# Reshaping a minibinder against a VapC toxin

The target is a VapC family toxin from a type II toxin-antitoxin system of Sphingomonadales: MIIIDTSTWVDHFRGIDTLLDSPPVQSVRRLLHPFVYGELLLSGLPKNSAVREILQDLQMAPIAEPSEVAAFIEWAGLAGTGVGYVDAHLLVSARMLENGRLLTQDRNLMAQAQRLDMAYQP

The starting design is a 90-residue minibinder: MIKIRSMTAQFSAYMLRRYVRRNAPDDPELRELARMLRLAEDEGIGEREKEELGELVERLIERVAAEGNSEPQRTFVRFARLFAVVFAKQ

Computed backbone of the complex, before any changes:
Amino acid sequence: MIIIDTSTWVDHFRGIDTLLDSPPVQSVRRLLHPFVYGELLLSGLPKNSAVREILQDLQMAPIAEPSEVAAFIEWAGLAGTGVGYVDAHLLVSARMLENGRLLTQDRNLMAQAQRLDMAYQP
Amino acid sequence: MIKIRSMTAQFSAYMLRRYVRRNAPDDPELRELARMLRLAEDEGIGEREKEELGELVERLIERVAAEGNSEPQRTFVRFARLFAVVFAKQ
């Protein structure tokens, strides 16, 4: 199972790349994180687009409690790494899955996901 | 000797020990859980101790869930269930 960060979804929907259409990504179960969904809505998704249908068909990732994310930030040493709070939520949500991984193209988030052995690298 | 090796099991064990320290430092069973987790993290445990730890975790899931539904208790139950699954597979 994988969680996909917001910027990777945005790049996909804007046609910047074809990563999410690739066989390695299409062959795994993809979860939509509720906070990623909120960020996508804020970025201005068209109301009647196929994009909304794609997102509505995905299973939702679990949401960690704020205290769980805070504990993870401390345990994993995320302070000062350039990882944002929503990114930390994605990492914890993936960690809450047995074999959860994170697909991202953001340099800072990728570095932490790799260090924590949770990067999805197709 | 069996250690807690996967990062998922390591974080889950950390969250369980954190619960004990913050919410139940004097509870005998939860103190024993924290002790066994620490031993498995630092030195490793034998197969019999792995079985005993698994049984203790399962018993404490039921006990903590029955005692209440506060945020700390829900967090404990969630990470205890995850620990039980992941650690058993080692």

The site comprises the target's helical residues S67, E68, A71, F72, E74, W75, V92, R95, M96, R115 and L116, along with loop residues E65, E98 and D117. The binder faces it with helices 1 and 4. All structures and outcomes here come from computation, and none reflects a measured affinity. Each candidate makes one or more replacements in the best design so far and is compared with that design.

## M7K and N23H

In binder helix 1, M7 rests against the target's W75 and L116, while N23 has no lasting target contact. How does a candidate with M7K and N23H fare?

It outperforms the start in silico by a wide margin, and both replacements are kept. K7 lies against the target's D117, and H23 makes no persistent contact. A positive charge near that aspartate is a plausible benefit, but the effects of the two replacements cannot be separated.

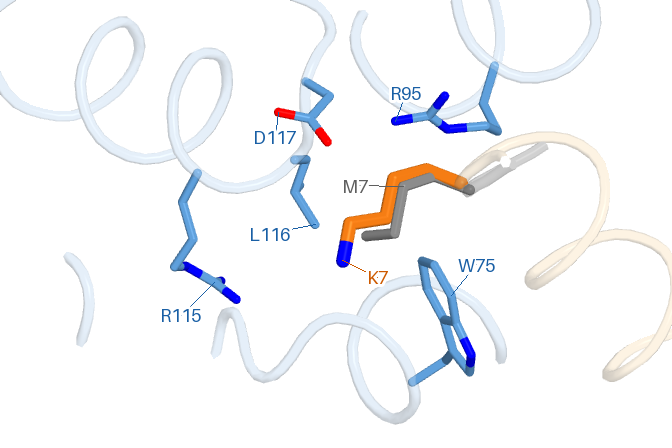
M7K beside the target's W75, R95, R115, L116 and D117, with the old side chain gray, the new one orange and target residues blue. Here and below, any dashes link polar atoms that lie close in one sampled model; the text goes by what most predictions agree on, which may be fewer bonds.

## K7E and K89L

Binder K7 touches the target's D117, and K89 in helix 4 forms a salt bridge with the target's E98. What follows from K7E together with K89L?

The candidate severely underperforms in silico and is dropped. No reliable bound arrangement emerges. Both replacements remove a positive charge beside a target acid, and E7 may add repulsion, so either could be responsible.

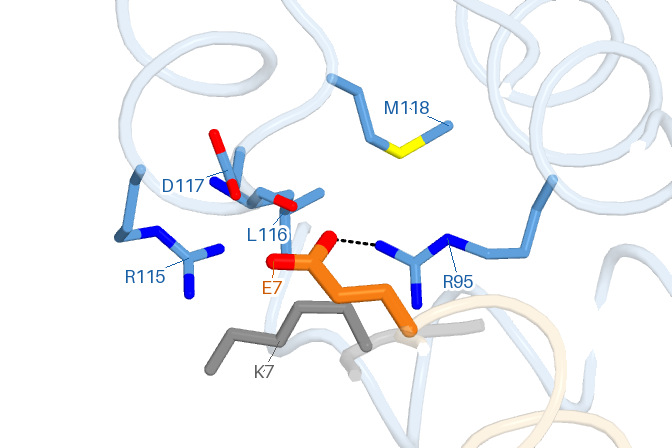
K7E with the target's R95, R115, L116, D117 and M118.

## F11D

F11, in binder helix 1, nestles against the target's F72, W75 and R95. What happens with aspartate here?

F11D underperforms badly in silico and is discarded. The binder can no longer be placed with confidence. Aspartate probably fails to cover the aromatic patch, and burying its charge would be costly.

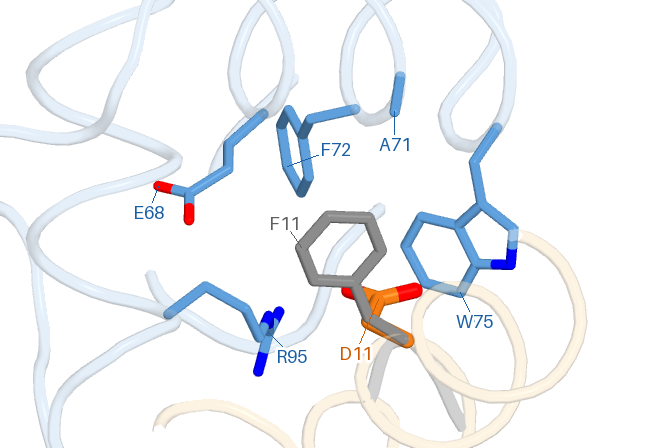
F11D, laid onto the earlier design's pose, with the target's E68, A71, F72, W75 and R95.

## F11S

Serine is small, polar and uncharged. How does it compare with binder F11 against the target's F72, W75 and R95?

In silico, F11S underperforms by a large margin, so F11 stays. Again there is no dependable docked structure. Since a neutral residue also fares poorly, losing the large hydrophobic ring seems sufficient to explain the decline.

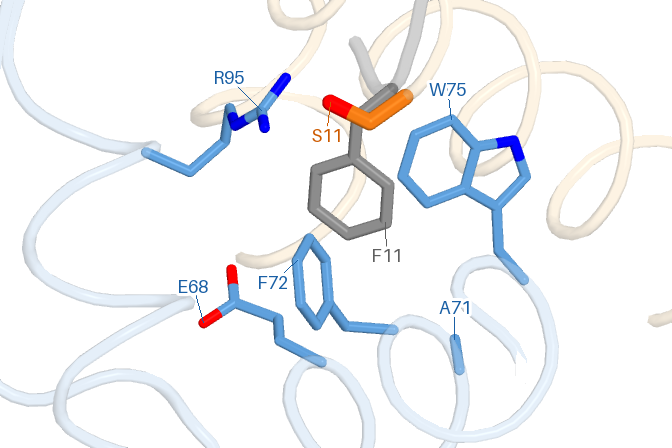
F11S with the target's E68, A71, F72, W75 and R95.

## T75S

T75, in binder helix 4, touches the target's E68 and hydrogen-bonds to it. What does removing its methyl group through T75S do?

This candidate outperforms the best design so far in silico and takes its place. S75 retains both interactions with E68. Elsewhere, binder Q10 meets the target's W75, and binder E71 comes near the like-charged target E68. The smaller side chain may let the helices settle differently while preserving the hydrogen bond.

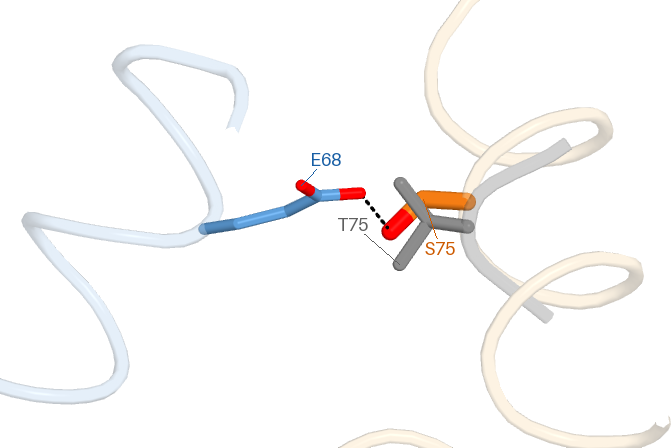
T75S beside the target's E68.

## E71K

Binder E71, in helix 4, hydrogen-bonds to the target's S67 and sits near the target's negative E68. Does reversing its charge matter?

E71K performs about the same in silico and is not adopted. K71 forms a salt bridge with the target's E65, but the S67 bond goes, as does a salt bridge that binder K7 makes with target D117 in the best design so far. These gains and losses may cancel.

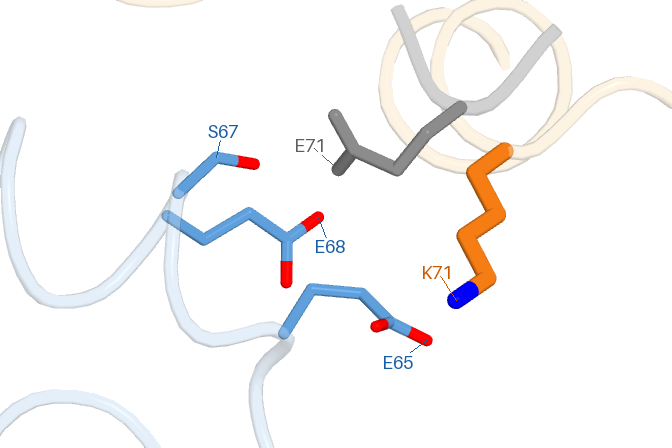
E71K with the target's E65, S67 and E68.

## Y14P

Y14, in binder helix 1, lies across the target's A71 and W75. What is the effect of proline here?

The candidate underperforms sharply in silico, leaving Y14 in place. No convincing complex is predicted. Proline removes the aromatic surface and lacks the backbone NH needed for helical hydrogen bonding, so both packing and helix shape may suffer.

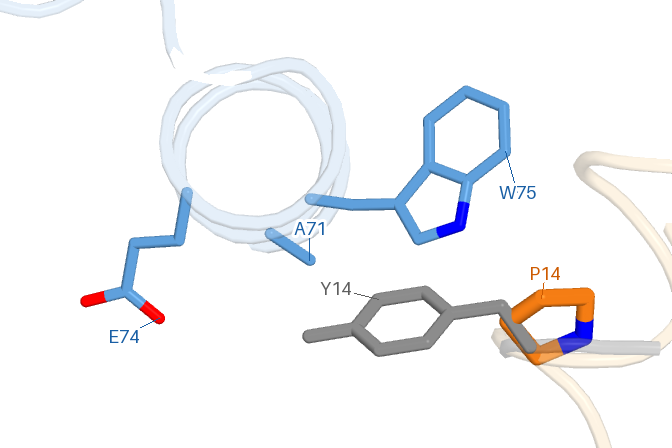
Y14P with the target's A71, E74 and W75.

## M15E

Binder M15, also in helix 1, leans on the target's E68 and A71. How does glutamate do in its place?

A steep decline follows: M15E underperforms in silico and is set aside. Its position on the target is uncertain. The likely cause is the exchange of a flexible hydrophobic chain for a negative charge next to E68.

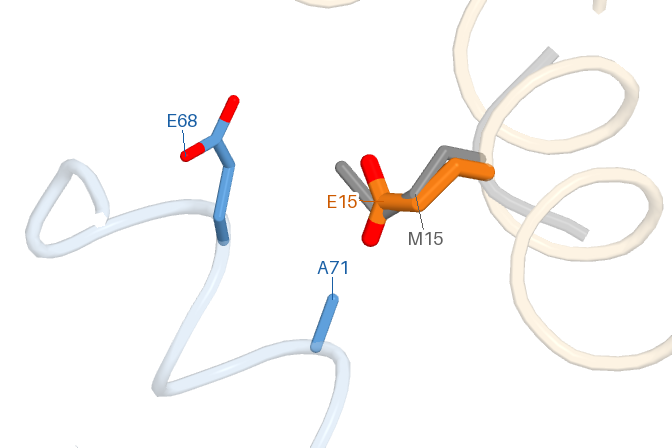
M15E with the target's E68 and A71.

## R18H

R18, further along binder helix 1, touches the target's A71. What comes of the shorter, mostly neutral histidine?

R18H is roughly level with the best design so far in silico and is not kept. H18 has no regular target contact, and binder K7 and T8 rearrange around the target's R95. The arginine's contact with A71 appears to contribute little.

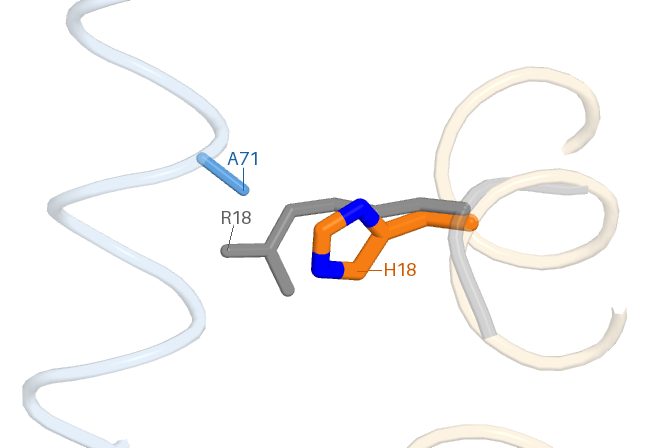
R18H near the target's A71.

## R18K

Lysine keeps the positive charge of binder R18, which rests on the target's A71. What does R18K change?

The result in silico is essentially unchanged, and R18 remains. K18 still reaches A71, while binder K7 trades its contact with target R95 and its D117 salt bridge for contact with target W75. Together with R18H, this suggests a tolerant position.

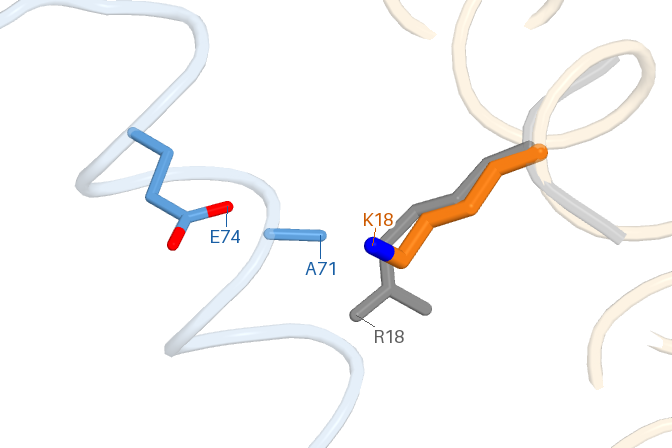
R18K with the target's A71 and E74.

## T8R and R78Y

In binder helix 1, T8 hydrogen-bonds to the backbone of target R95 and L97 and touches M96. In helix 4, R78 forms a salt bridge with target E68. How do T8R and R78Y fare together?

The pair underperforms heavily in silico, and neither is retained. R8 reaches the target's E98, N99 and G100 but lies near the positive R95 and R101. Y78 hydrogen-bonds to the target's M96 backbone, and the E68 salt bridge is gone, along with that between binder K7 and target D117. Repulsion and lost charge pairing could both contribute.

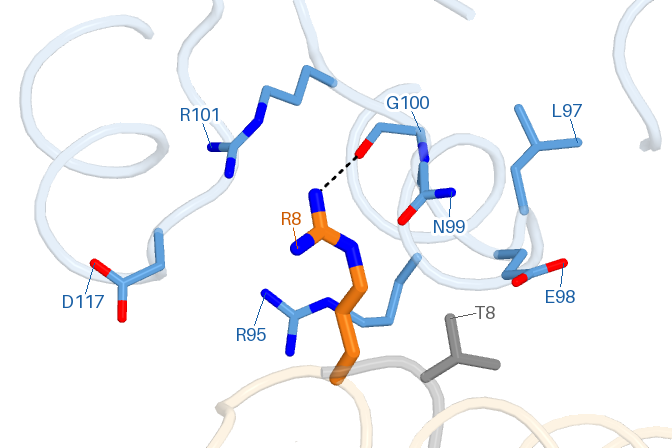
T8R with the target's R95, L97, E98, N99, G100, R101 and D117.

## F11A

Alanine is nonpolar and favors helices. Can it stand in for binder F11 against the target's F72, W75 and R95?

F11A greatly underperforms the best design so far in silico and is rejected. A11 still touches W75 and R95 but does not reach F72. A methyl group is probably too small to fill the space left by the ring.

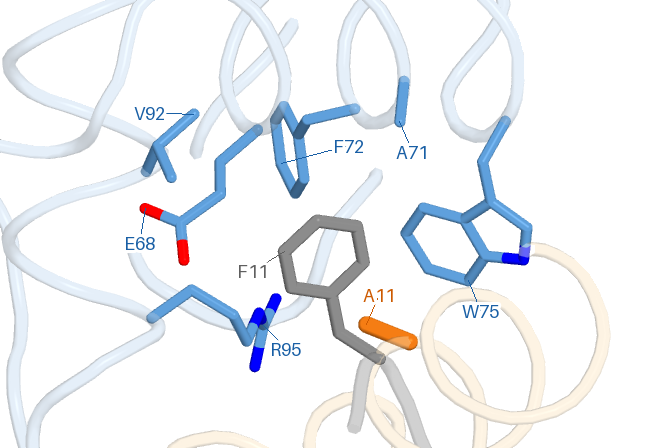
F11A with the target's E68, A71, F72, W75, V92 and R95.

## F11L

Leucine offers a larger, branched hydrophobic side chain. How does it compare with binder F11 on the target's F72, W75 and R95?

It underperforms in silico, though less severely than alanine, and F11 is retained. L11 contacts W75 and R95 but misses F72. Its bulk seems to supply part of the packing without matching the reach or flat face of phenylalanine.

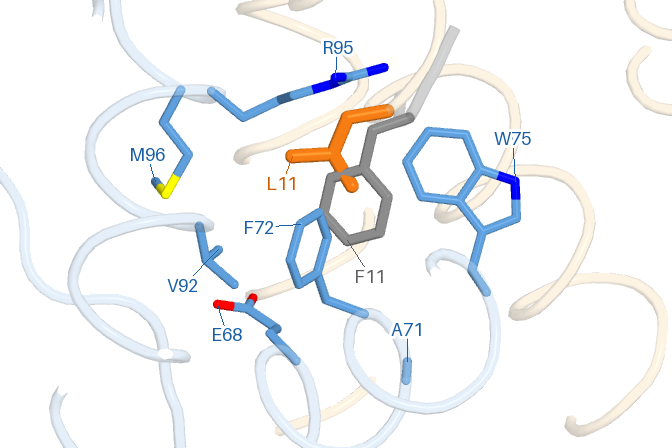
F11L with the target's E68, A71, F72, W75, V92, R95 and M96.

## F79W

F79, in binder helix 4, sits against the target's E68 and M96. What happens when it grows into tryptophan?

F79W outperforms in silico, making this candidate the best design so far. W79 hydrogen-bonds to E68 and fits against the target's V92, R95 and M96. Binder K7 shifts toward target L116, giving up its R95 contacts and D117 salt bridge. The indole probably suits this spot because it offers both a broad nonpolar face and an NH donor for the neighboring acid.

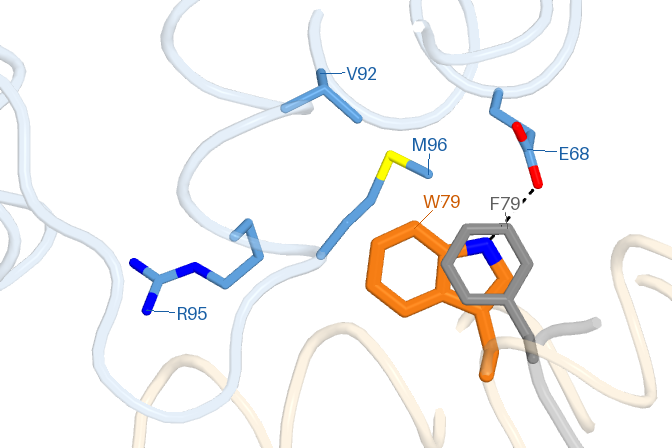
F79W with the target's E68, V92, R95 and M96.

## E51A

E51 lies in binder helix 3 and has no sustained contact with the target. Does alanine make a difference?

The two designs are about even in silico, and E51A is not carried forward. A51 also stays clear of the target, which likely explains the lack of effect.

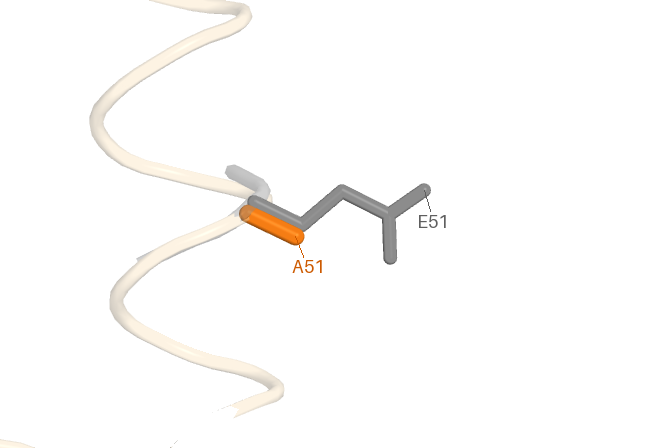
E51A, with no target residue close enough to be drawn.

## Q10V and V85L

Q10, in binder helix 1, only grazes the target's W75, while V85 in helix 4 touches the target's E98. What do Q10V and V85L do together?

This candidate underperforms substantially in silico, and both replacements are dropped. V10 and L85 make much the same contacts as before, so these do not explain the decline. Elsewhere, binder K7 leaves target L116, binder T8 loses its hydrogen bond to target R95, and binder Y14 leaves target A71. The interface may have shifted, through either replacement.

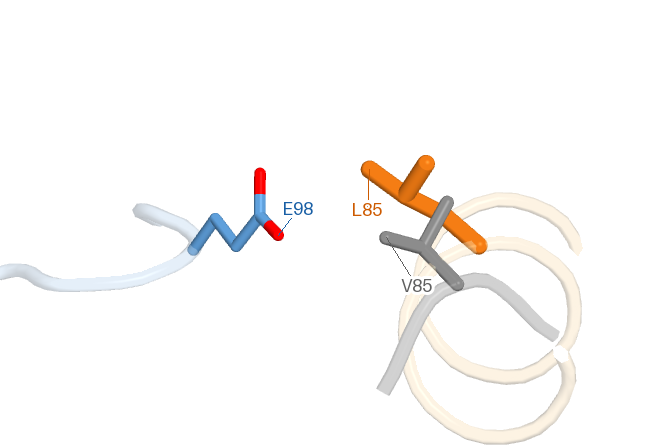
V85L beside the target's E98.

## E71L and L82T

In binder helix 4, E71 hydrogen-bonds to target S67 and lies against the like-charged E65, while L82 rests on target M96 and E98. How does a candidate with E71L and L82T compare?

In silico it underperforms by a long way and is abandoned. L71 still touches E65 but cannot supply the side-chain hydrogen bond, and T82 merely brushes target R95. Since E71K loses the S67 bond with little effect, lost packing at position 82 is the likelier cause, though this pair does not isolate it.

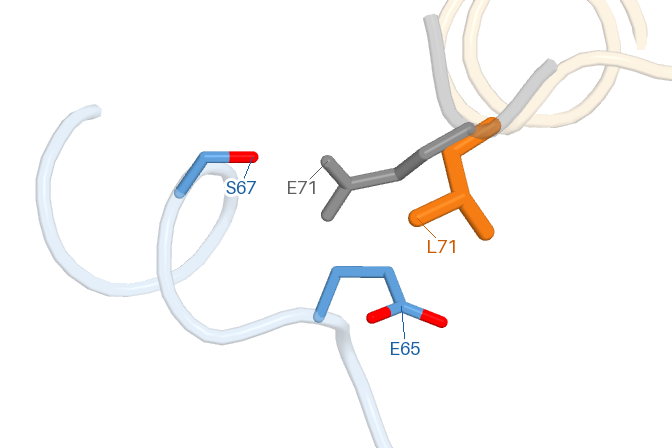
E71L with the target's E65 and S67.

## L82Y

Binder L82 contacts the target's M96 and E98. What does a larger, aromatic tyrosine do here?

L82Y markedly underperforms in silico, so leucine stays. Y82 touches M96 and hydrogen-bonds to its backbone, but both it and binder V85 lose contact with E98. The ring may hold this part of helix 4 away from the target's loop, outweighing the new bond.

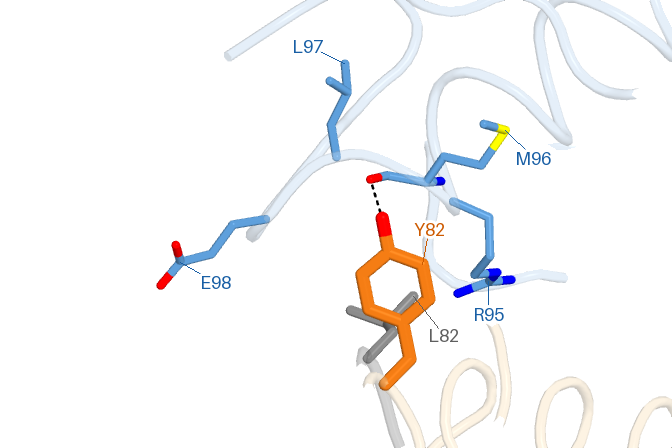
L82Y with the target's R95, M96, L97 and E98.

## F11T

With W79 in place, binder F11 lies against the target's F72 and W75. How does threonine, with a methyl and a hydroxyl, fare here?

F11T underperforms the best design so far by a wide margin in silico and is not kept. T11 touches F72, W75 and target R95, and hydrogen-bonds to R95, while binder T8 loses its own bond to that arginine. Reaching the same residues apparently cannot substitute for covering them with a large hydrophobic ring.

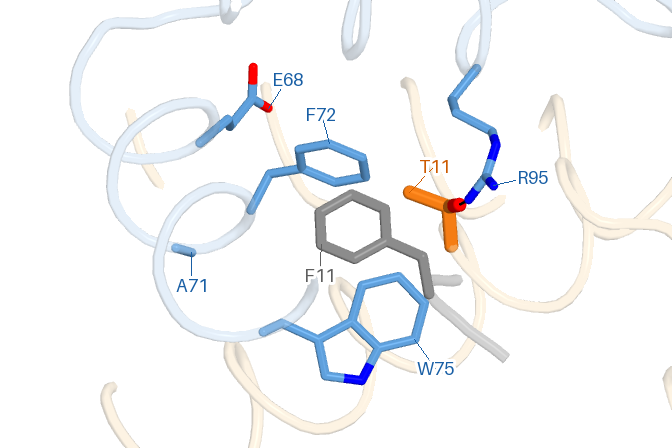
F11T with the target's E68, A71, F72, W75 and R95.

## The resulting design

The overall best design carries M7K, N23H, T75S and F79W. It far outperforms the start in silico, and its interface is predicted with confidence.

Its sequence is: MIKIRSKTAQFSAYMLRRYVRRHAPDDPELRELARMLRLAEDEGIGEREKEELGELVERLIERVAAEGNSEPQRSFVRWARLFAVVFAKQ

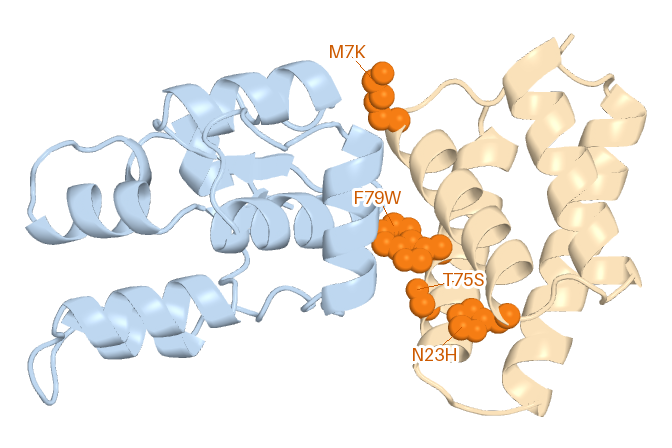
The whole final complex, with the target pale blue, the binder pale orange and side chains that differ from the start as orange spheres.

## What this target wants from a binder

In binder helix 1, the predictions favor a large hydrophobic ring at position 11, against the target's F72 and W75. Leucine is a partial substitute, and small or polar residues fare much worse. Y14 and M15 extend the packing over the target's W75, A71 and E68. Lysine at position 7, near target D117, belongs to the favored design, although its contribution is not isolated from that of H23.

In binder helix 4, the predictions favor hydrogen-bond donors around the target's E68: a small serine at position 75 and a tryptophan at position 79, which also covers target V92, R95 and M96. Leucine appears well sized for position 82, beside target M96 and E98. The salt bridges from binder R78 to target E68 and from binder K89 to target E98 seem worth preserving, as does binder T8 beside target R95, though each of these residues is replaced only as part of a pair.

Binder positions 18 and 51 tolerate the replacements tried, and position 71 accepts lysine, all without gain. The predictions argue against proline at position 14, an acid at position 15, tyrosine at position 82 and, more broadly, giving up well-fitted hydrophobic packing for an extra hydrogen bond.